Side-chain edits in a nanobody against a structural head protein

The target is a structural head protein, or possibly one domain of it: MNSLAYKTTVVFGKTYRVTGNKAFISILDSRGNICFELNIAEKKACQPCNNFRRYCSGIGIAPGDLIKKILNSVN

The starting nanobody, numbered sequentially along its chain, is: QVQLVESGGGMVQPGGSLRLSCAASGFTLSDYIMSWVRRAPGKGPEWVSTILPSGSIKSYAESVEGRFTISRDNAKNTLYLQMNSLKPEDTALYYCAKIGLGDGGTVTEYWGQGTQVTVSS

Here is the predicted structure of the unmutated complex.
């Protein structure tokens, strides 16, 4: 079965989905756009996407700090 | 200073079970992505399992799924790997790893010294 399990969380009023599939951890926004993706097996991260970085800049938070907050809040 | 100390390894027959522990100090384990990685003799590192900070998302390499379970005890600041139905191909030095995310998405990684698991008849 190839279904992805995910959990959602709300941070600063926005909904995010967090998935873990094999070695990949992904954060998606409510529209399904990838905000951040990490391949733990290869120790490679995609840089946060431009829209996510722009949003972070607009609210005065570093992208890494928002990623941490999202990962800590998902249940 | 950050320390990760793995323990619980040993010699076991095929089909047996072991529970690995990783005692963390110098940081709060539940604030970080934590992984188990193993290195078989003469091979490079192989990812085994990951647990997210909340603990609600766990993932496993296909070769261990259904047999291994990652967990943690936040009060003891300790990560665990329960290994059941062990096979000879599980023989390796097992490390726990702390995955750090820096500003700009930089990924850092800190390993302990490892604990040896040997599965042989």
């Amino acid at each position: 079965m190839n279904s992805l399990a995910y959990k959602t969380t709300v941070v600063f009023g926005k909904t995010y989905r967090v998935t873990g599939n094999k070695a990949f951890i992904s954060i998606l926004d409510s529209r399904g756009n990838i905000c951040f993706e990490l391949n733990i097996a290869e120790k490679k991260a995609c840089q946060p996407c431009n829209n996510f970085r722009r949003y972070c800049s607009g609210i005065g938070i570093a992208p890494g700090d928002l990623i941490k907050k999202i990962l800590n809040s998902v249940n | 200073q950050v320390q990760l100390v793995e323990s619980g390894g040993g010699m076991v027959q095929p089909g047996g079970s072991l529970r690995l522990s990783c005692a963390a100090s110098g940081f709060t384990l539940s604030d970080y992505i934590m992984s188990w990685v193993r290195r078989a003799p003469g091979k490079g590192p192989e990812w085994v399992s990951t647990i997210l900070p909340s603990g609600s998302i766990k993932s496993y390499a296909e070769s261990v799924e259904g047999r291994f379970t990652i967990s943690r005890d936040n009060a003891k600041n300790t990560l665990y790997l329960q290994m059941n139905s062990l096979k000879p191909e599980d023989t390796a030095l097992y490390y726990c790893a702390k995955i750090g995310l820096g500003d700009g998405g930089t990924v850092t990684e800190y390993w302990g010294q490892g604990t040896q698991v040997t599965v042989s008849s």

All structures and changes in binding described here are predictions, not measurements.

1. The first design edits G to F at position 104, in the binder's CDR3. The starting nanobody, which is the parent, has no reliable pose, so its contacts are unknown. The design comes out level in the prediction and is set aside. F104 only grazes target Q47 and P48, probably burying too little of its ring to matter.

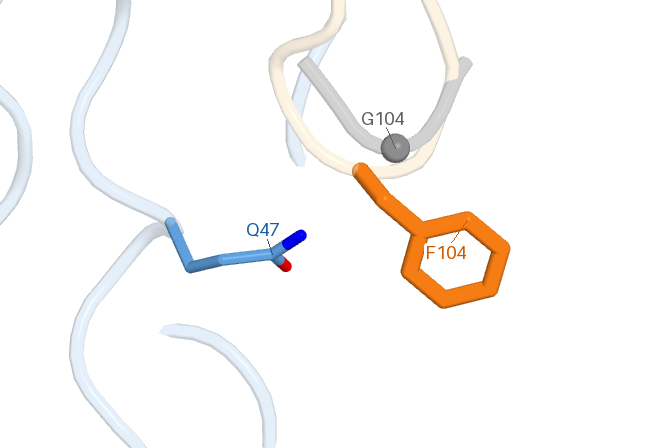
G to F at position 104 beside target Q47, with the old residue gray, the new one orange and the target blue. Dashes in these pictures mark polar contacts in a single prediction; only those that persist from model to model count as bonds in the text.

2. Next, D becomes E at position 103 of CDR3, again with no known contacts. The score does not separate this design from the parent, which stays. E103 finds no stable partner, so lengthening the acidic side chain seems to offer nothing.

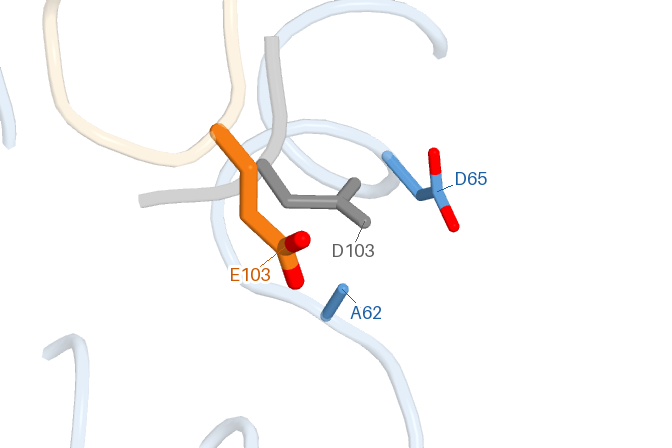
D to E at position 103, with target A62 and D65.

3. The edit is L to E at position 101, another CDR3 residue without an assigned partner. The design comes out behind in the prediction and is dropped. It also lacks a reliable pose, so contacts cannot explain the result, although the position may prefer a nonpolar side chain to a charge.

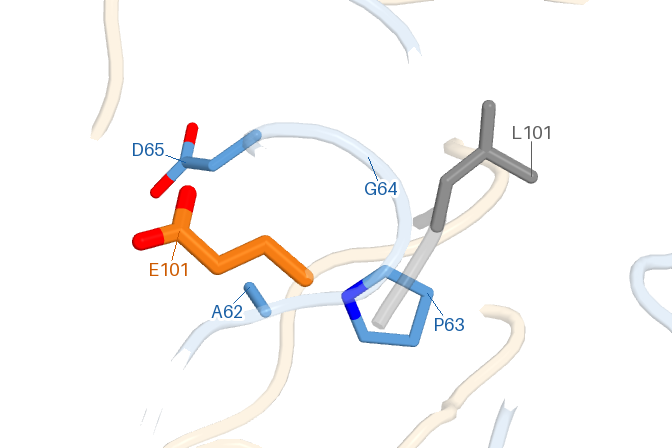
L to E at position 101, with the old binder laid onto the new pose beside target A62, P63, G64 and D65.

4. V becomes W at position 107 of CDR3, where the valine's contacts are likewise unknown. The design is roughly equal by the score and is not kept. W107 rests against target L38, I40 and K43, but this packing brings no predicted advantage.

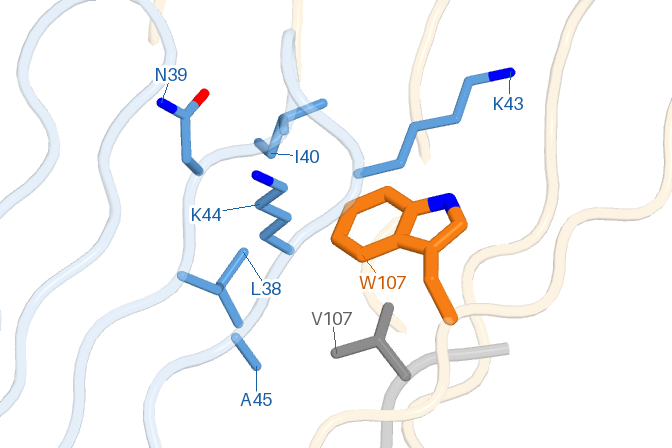
V to W at position 107, with target L38, I40 and K43.

5. G becomes L at position 105 of CDR3, still in a parent with no settled pose. This design is superior by the score and becomes the parent. L105 lies against target F36, P48, G64 and I67. These form a largely nonpolar patch, where leucine plausibly supplies an anchor that glycine, lacking a side chain, cannot.

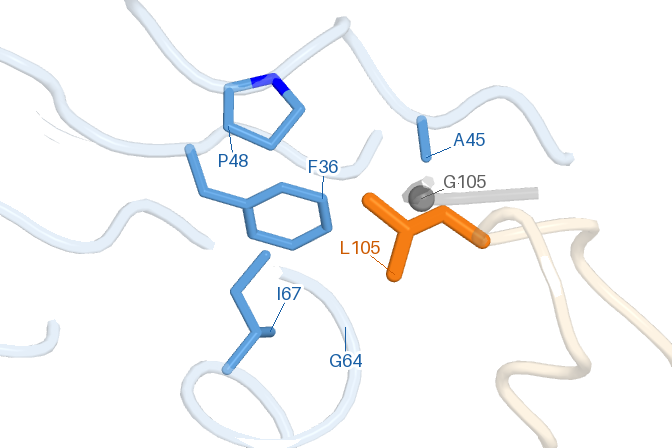
G to L at position 105, with target F36, P48, G64 and I67.

6. The edit is G to R at position 104, where the glycine has no lasting contact with the target. The prediction is about even, and the parent stays. R104 finds no partner either, consistent with a position outside the packed interface.

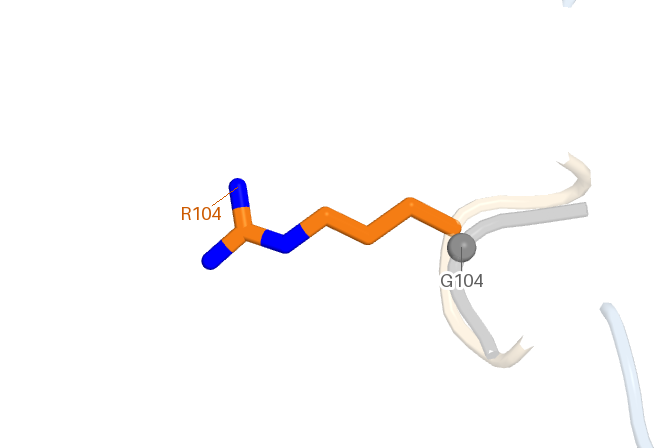
G to R at position 104, with no target residue near enough to draw.

7. Three edits come together: I to L at position 57 in CDR2, and I to D at position 99 and V to A at position 107 in CDR3. In the parent, I57 touches target K7, V18 and T19, I99 meets target I40, and V107 lies against target L38, K43 and K44. The design comes out far behind in the prediction and is discarded. No reliable pose remains. Aspartate may be costly to bury against I40, alanine may leave a gap, and leucine's different branching may fit less well, but these effects cannot be separated.

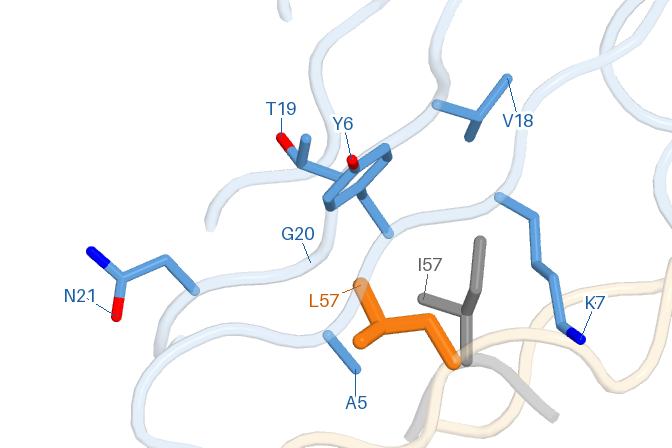
I to L at position 57, laid onto the parent's pose beside target K7, V18 and T19.

8. G becomes S at position 102, a CDR3 residue with no stable target contact. The design ties with the parent by the score and is not kept. S102 is also unengaged, and binder L101 loses its packing against target L38, apparently at little cost.

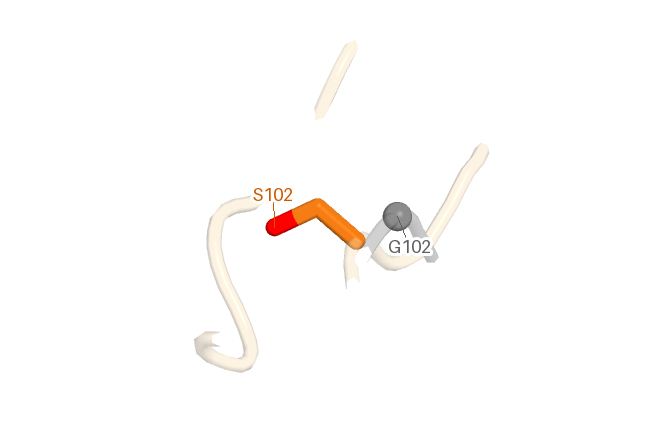
G to S at position 102, with no target residue near enough to draw.

9. This design edits D to H at position 31 in CDR1, with T to W at position 50 and L to I at position 52 in CDR2. Beforehand, D31 brushes target N72, T50 just reaches target I40, and L52 sits against target I25. The design comes out far ahead in the prediction, and all three edits pass into the parent. W50 spreads over target G20, A23, F24, I25 and I40 and hydrogen-bonds to the backbone of target K22. I52 meets target V74, while H31 still only brushes N72. Elsewhere, binder I33 gains contact with target I25, and binder L101 leaves target L38. Tryptophan suits this site chemically, with a broad ring for nonpolar surface and an NH for a backbone carbonyl, but the gain belongs to the three edits jointly.

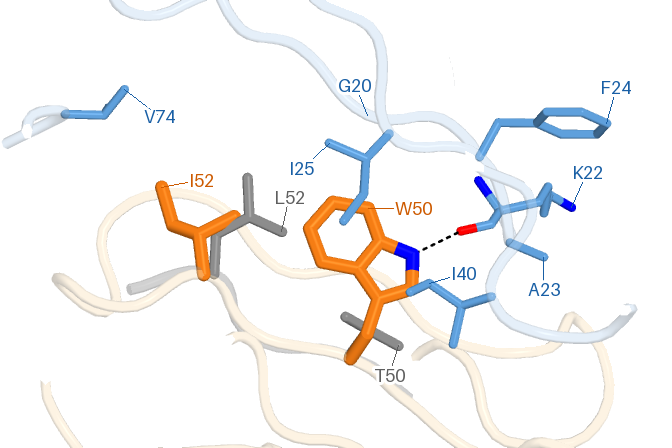
T to W at position 50 and L to I at position 52, with target K22, F24, I25, I40 and V74.

10. The edits are P to A at position 53 in CDR2, and L to R at position 105 and E to T at position 109 in CDR3. In the parent, P53 touches target L71 and N72, L105 covers target F36, P48 and I67, and E109 forms a salt bridge with target K43. The design is far inferior by the score, so the parent stays. A53 keeps only N72, and T109 scarcely reaches K43. R105 leaves the nonpolar patch for target Q47, close to the like charge of target R53. Binder V107 loses target K44, although binder S56 gains target K7 and binder D103 makes a backbone-to-backbone hydrogen bond with target G64. Lost packing, repulsion and the broken salt bridge may all contribute.

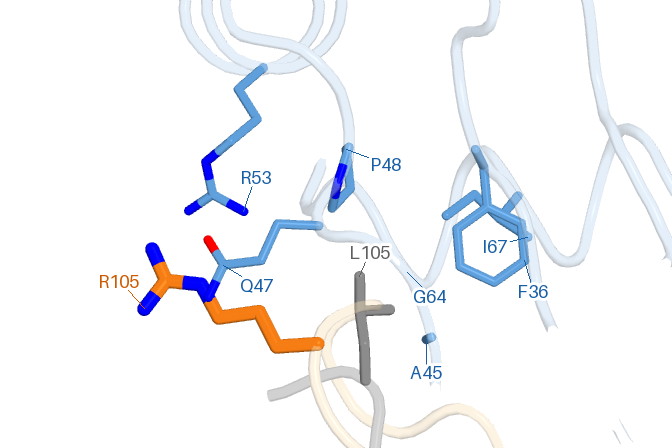
L to R at position 105, with target F36, Q47, P48, R53 and I67.

11. I becomes F at position 52, where the isoleucine rests on target V74. The design comes out behind in the prediction and is dropped. F52 reaches target V18 and I25 as well as V74, but neighbouring binder P53 loses target L71 and N72. The larger ring probably shifts the loop, giving up more than it adds.

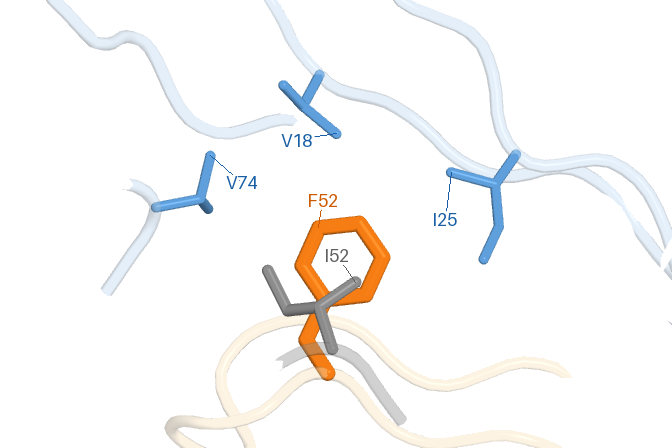
I to F at position 52, with target V18, I25 and V74.

12. W becomes R at position 50, where the tryptophan covers target G20, A23, F24, I25 and I40 and bonds to the target K22 backbone. By the score the design is far inferior, and W50 is retained. The arginine design has no dependable pose. Arginine is also large and can donate hydrogen bonds, which suggests that the site needs an uncharged, broad surface rather than bulk alone.

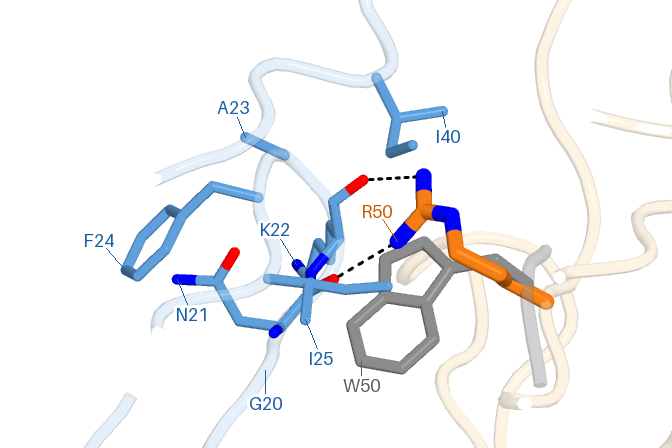
W to R at position 50, with target G20, K22, A23, F24, I25 and I40.

13. G to S at position 102 is tried again in the present parent, where the glycine still has no steady partner. The two come out level in the prediction, and glycine stays. S102 makes no lasting contact, and new packing between binder S56 and target K7 seems to count for little.

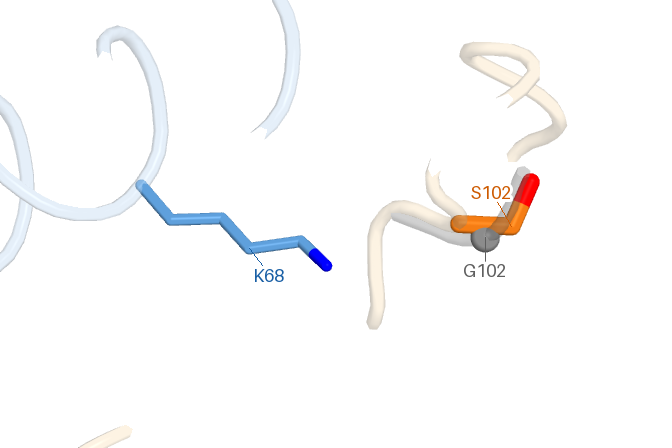
G to S at position 102, with target K68.

14. G to R at position 104 also returns, with the glycine still making no stable contact. The design comes out ahead in the prediction and becomes the parent. R104 has no persistent target partner, so the contacts explain neither the gain nor why the same edit is neutral in design 6.

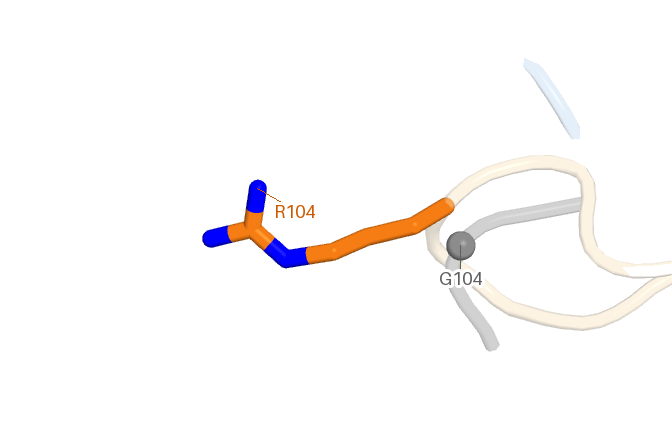
G to R at position 104, with no target residue close enough to show.

15. This design combines S to E at position 30 in CDR1, P to K at position 53 and L to N at position 101. In the parent, S30 grazes target N72, and P53 lightly touches target L71 and N72. L101 lies against target F36 and I67, and its backbone hydrogen-bonds to target K68. The design falls far behind in the prediction and is discarded. It cannot be placed reliably on the target. A polar asparagine would suit F36 and I67 poorly, in keeping with design 3, but the two new charges may share the responsibility.

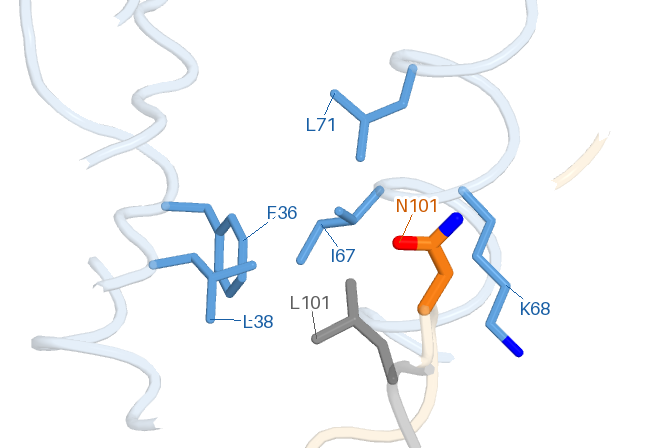
L to N at position 101, laid onto the parent's pose beside target F36, I67 and K68.

16. L becomes D at position 105, where the leucine sits against target F36, P48 and I67. The design is far inferior by the score, and the parent stands. D105 keeps P48 and forms a salt bridge with target R53, but loses F36 and I67. The ion pair apparently cannot repay the loss of buried nonpolar surface.

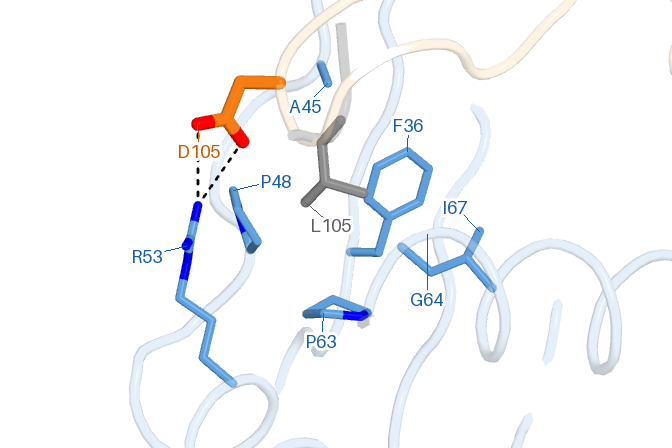
L to D at position 105, with target F36, P48, R53 and I67.

The best overall is design 14, which comes out far ahead of the start in the prediction and has a confidently modelled interface. It carries H31, W50, I52, R104 and L105, and its sequence is: QVQLVESGGGMVQPGGSLRLSCAASGFTLSHYIMSWVRRAPGKGPEWVSWIIPSGSIKSYAESVEGRFTISRDNAKNTLYLQMNSLKPEDTALYYCAKIGLGDRLTVTEYWGQGTQVTVSS

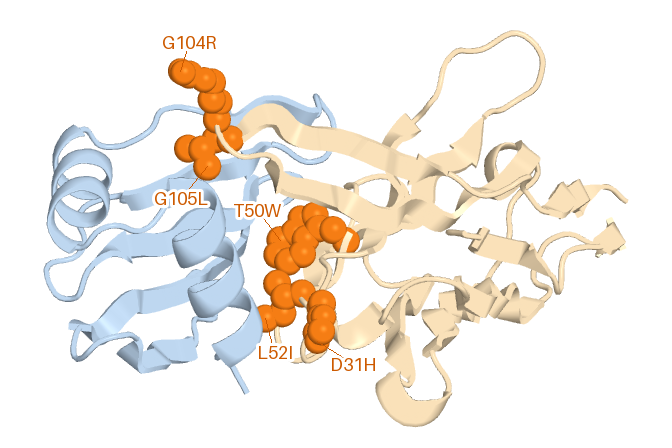
The whole final complex, with the target pale blue, the binder pale orange and the side chains that differ from the start as orange spheres.

The predictions favor a binder that covers two largely nonpolar areas of this target. One, around target A23, F24, I25 and I40, takes a broad aromatic ring at binder position 50, supported by I33 and I99. The other, around target F36, P48 and I67, takes leucines at binder positions 101 and 105. Medium-sized aliphatic side chains extend the packing: I52 on target V74, I57 on target K7 and V18, and V107 on target L38, K43 and K44. Framework W47 adds contact with target K22, A23 and A41.

Around this packing, the modelled interface pairs acidic side chains with lysines, binder E62 and E65 with target K22 and binder E109 with target K43. Binder S54, S56 and S59 hydrogen-bond to the target backbone at V74, N75 and K22, respectively, although none of these polar contacts is tested alone. Binder positions 102 to 104 tolerate the edits tried, with arginine at 104 favored only in the later parent. The predictions argue against a charge at binder position 50, 101 or 105, even one that gains a salt bridge, and against a bulky ring at position 52.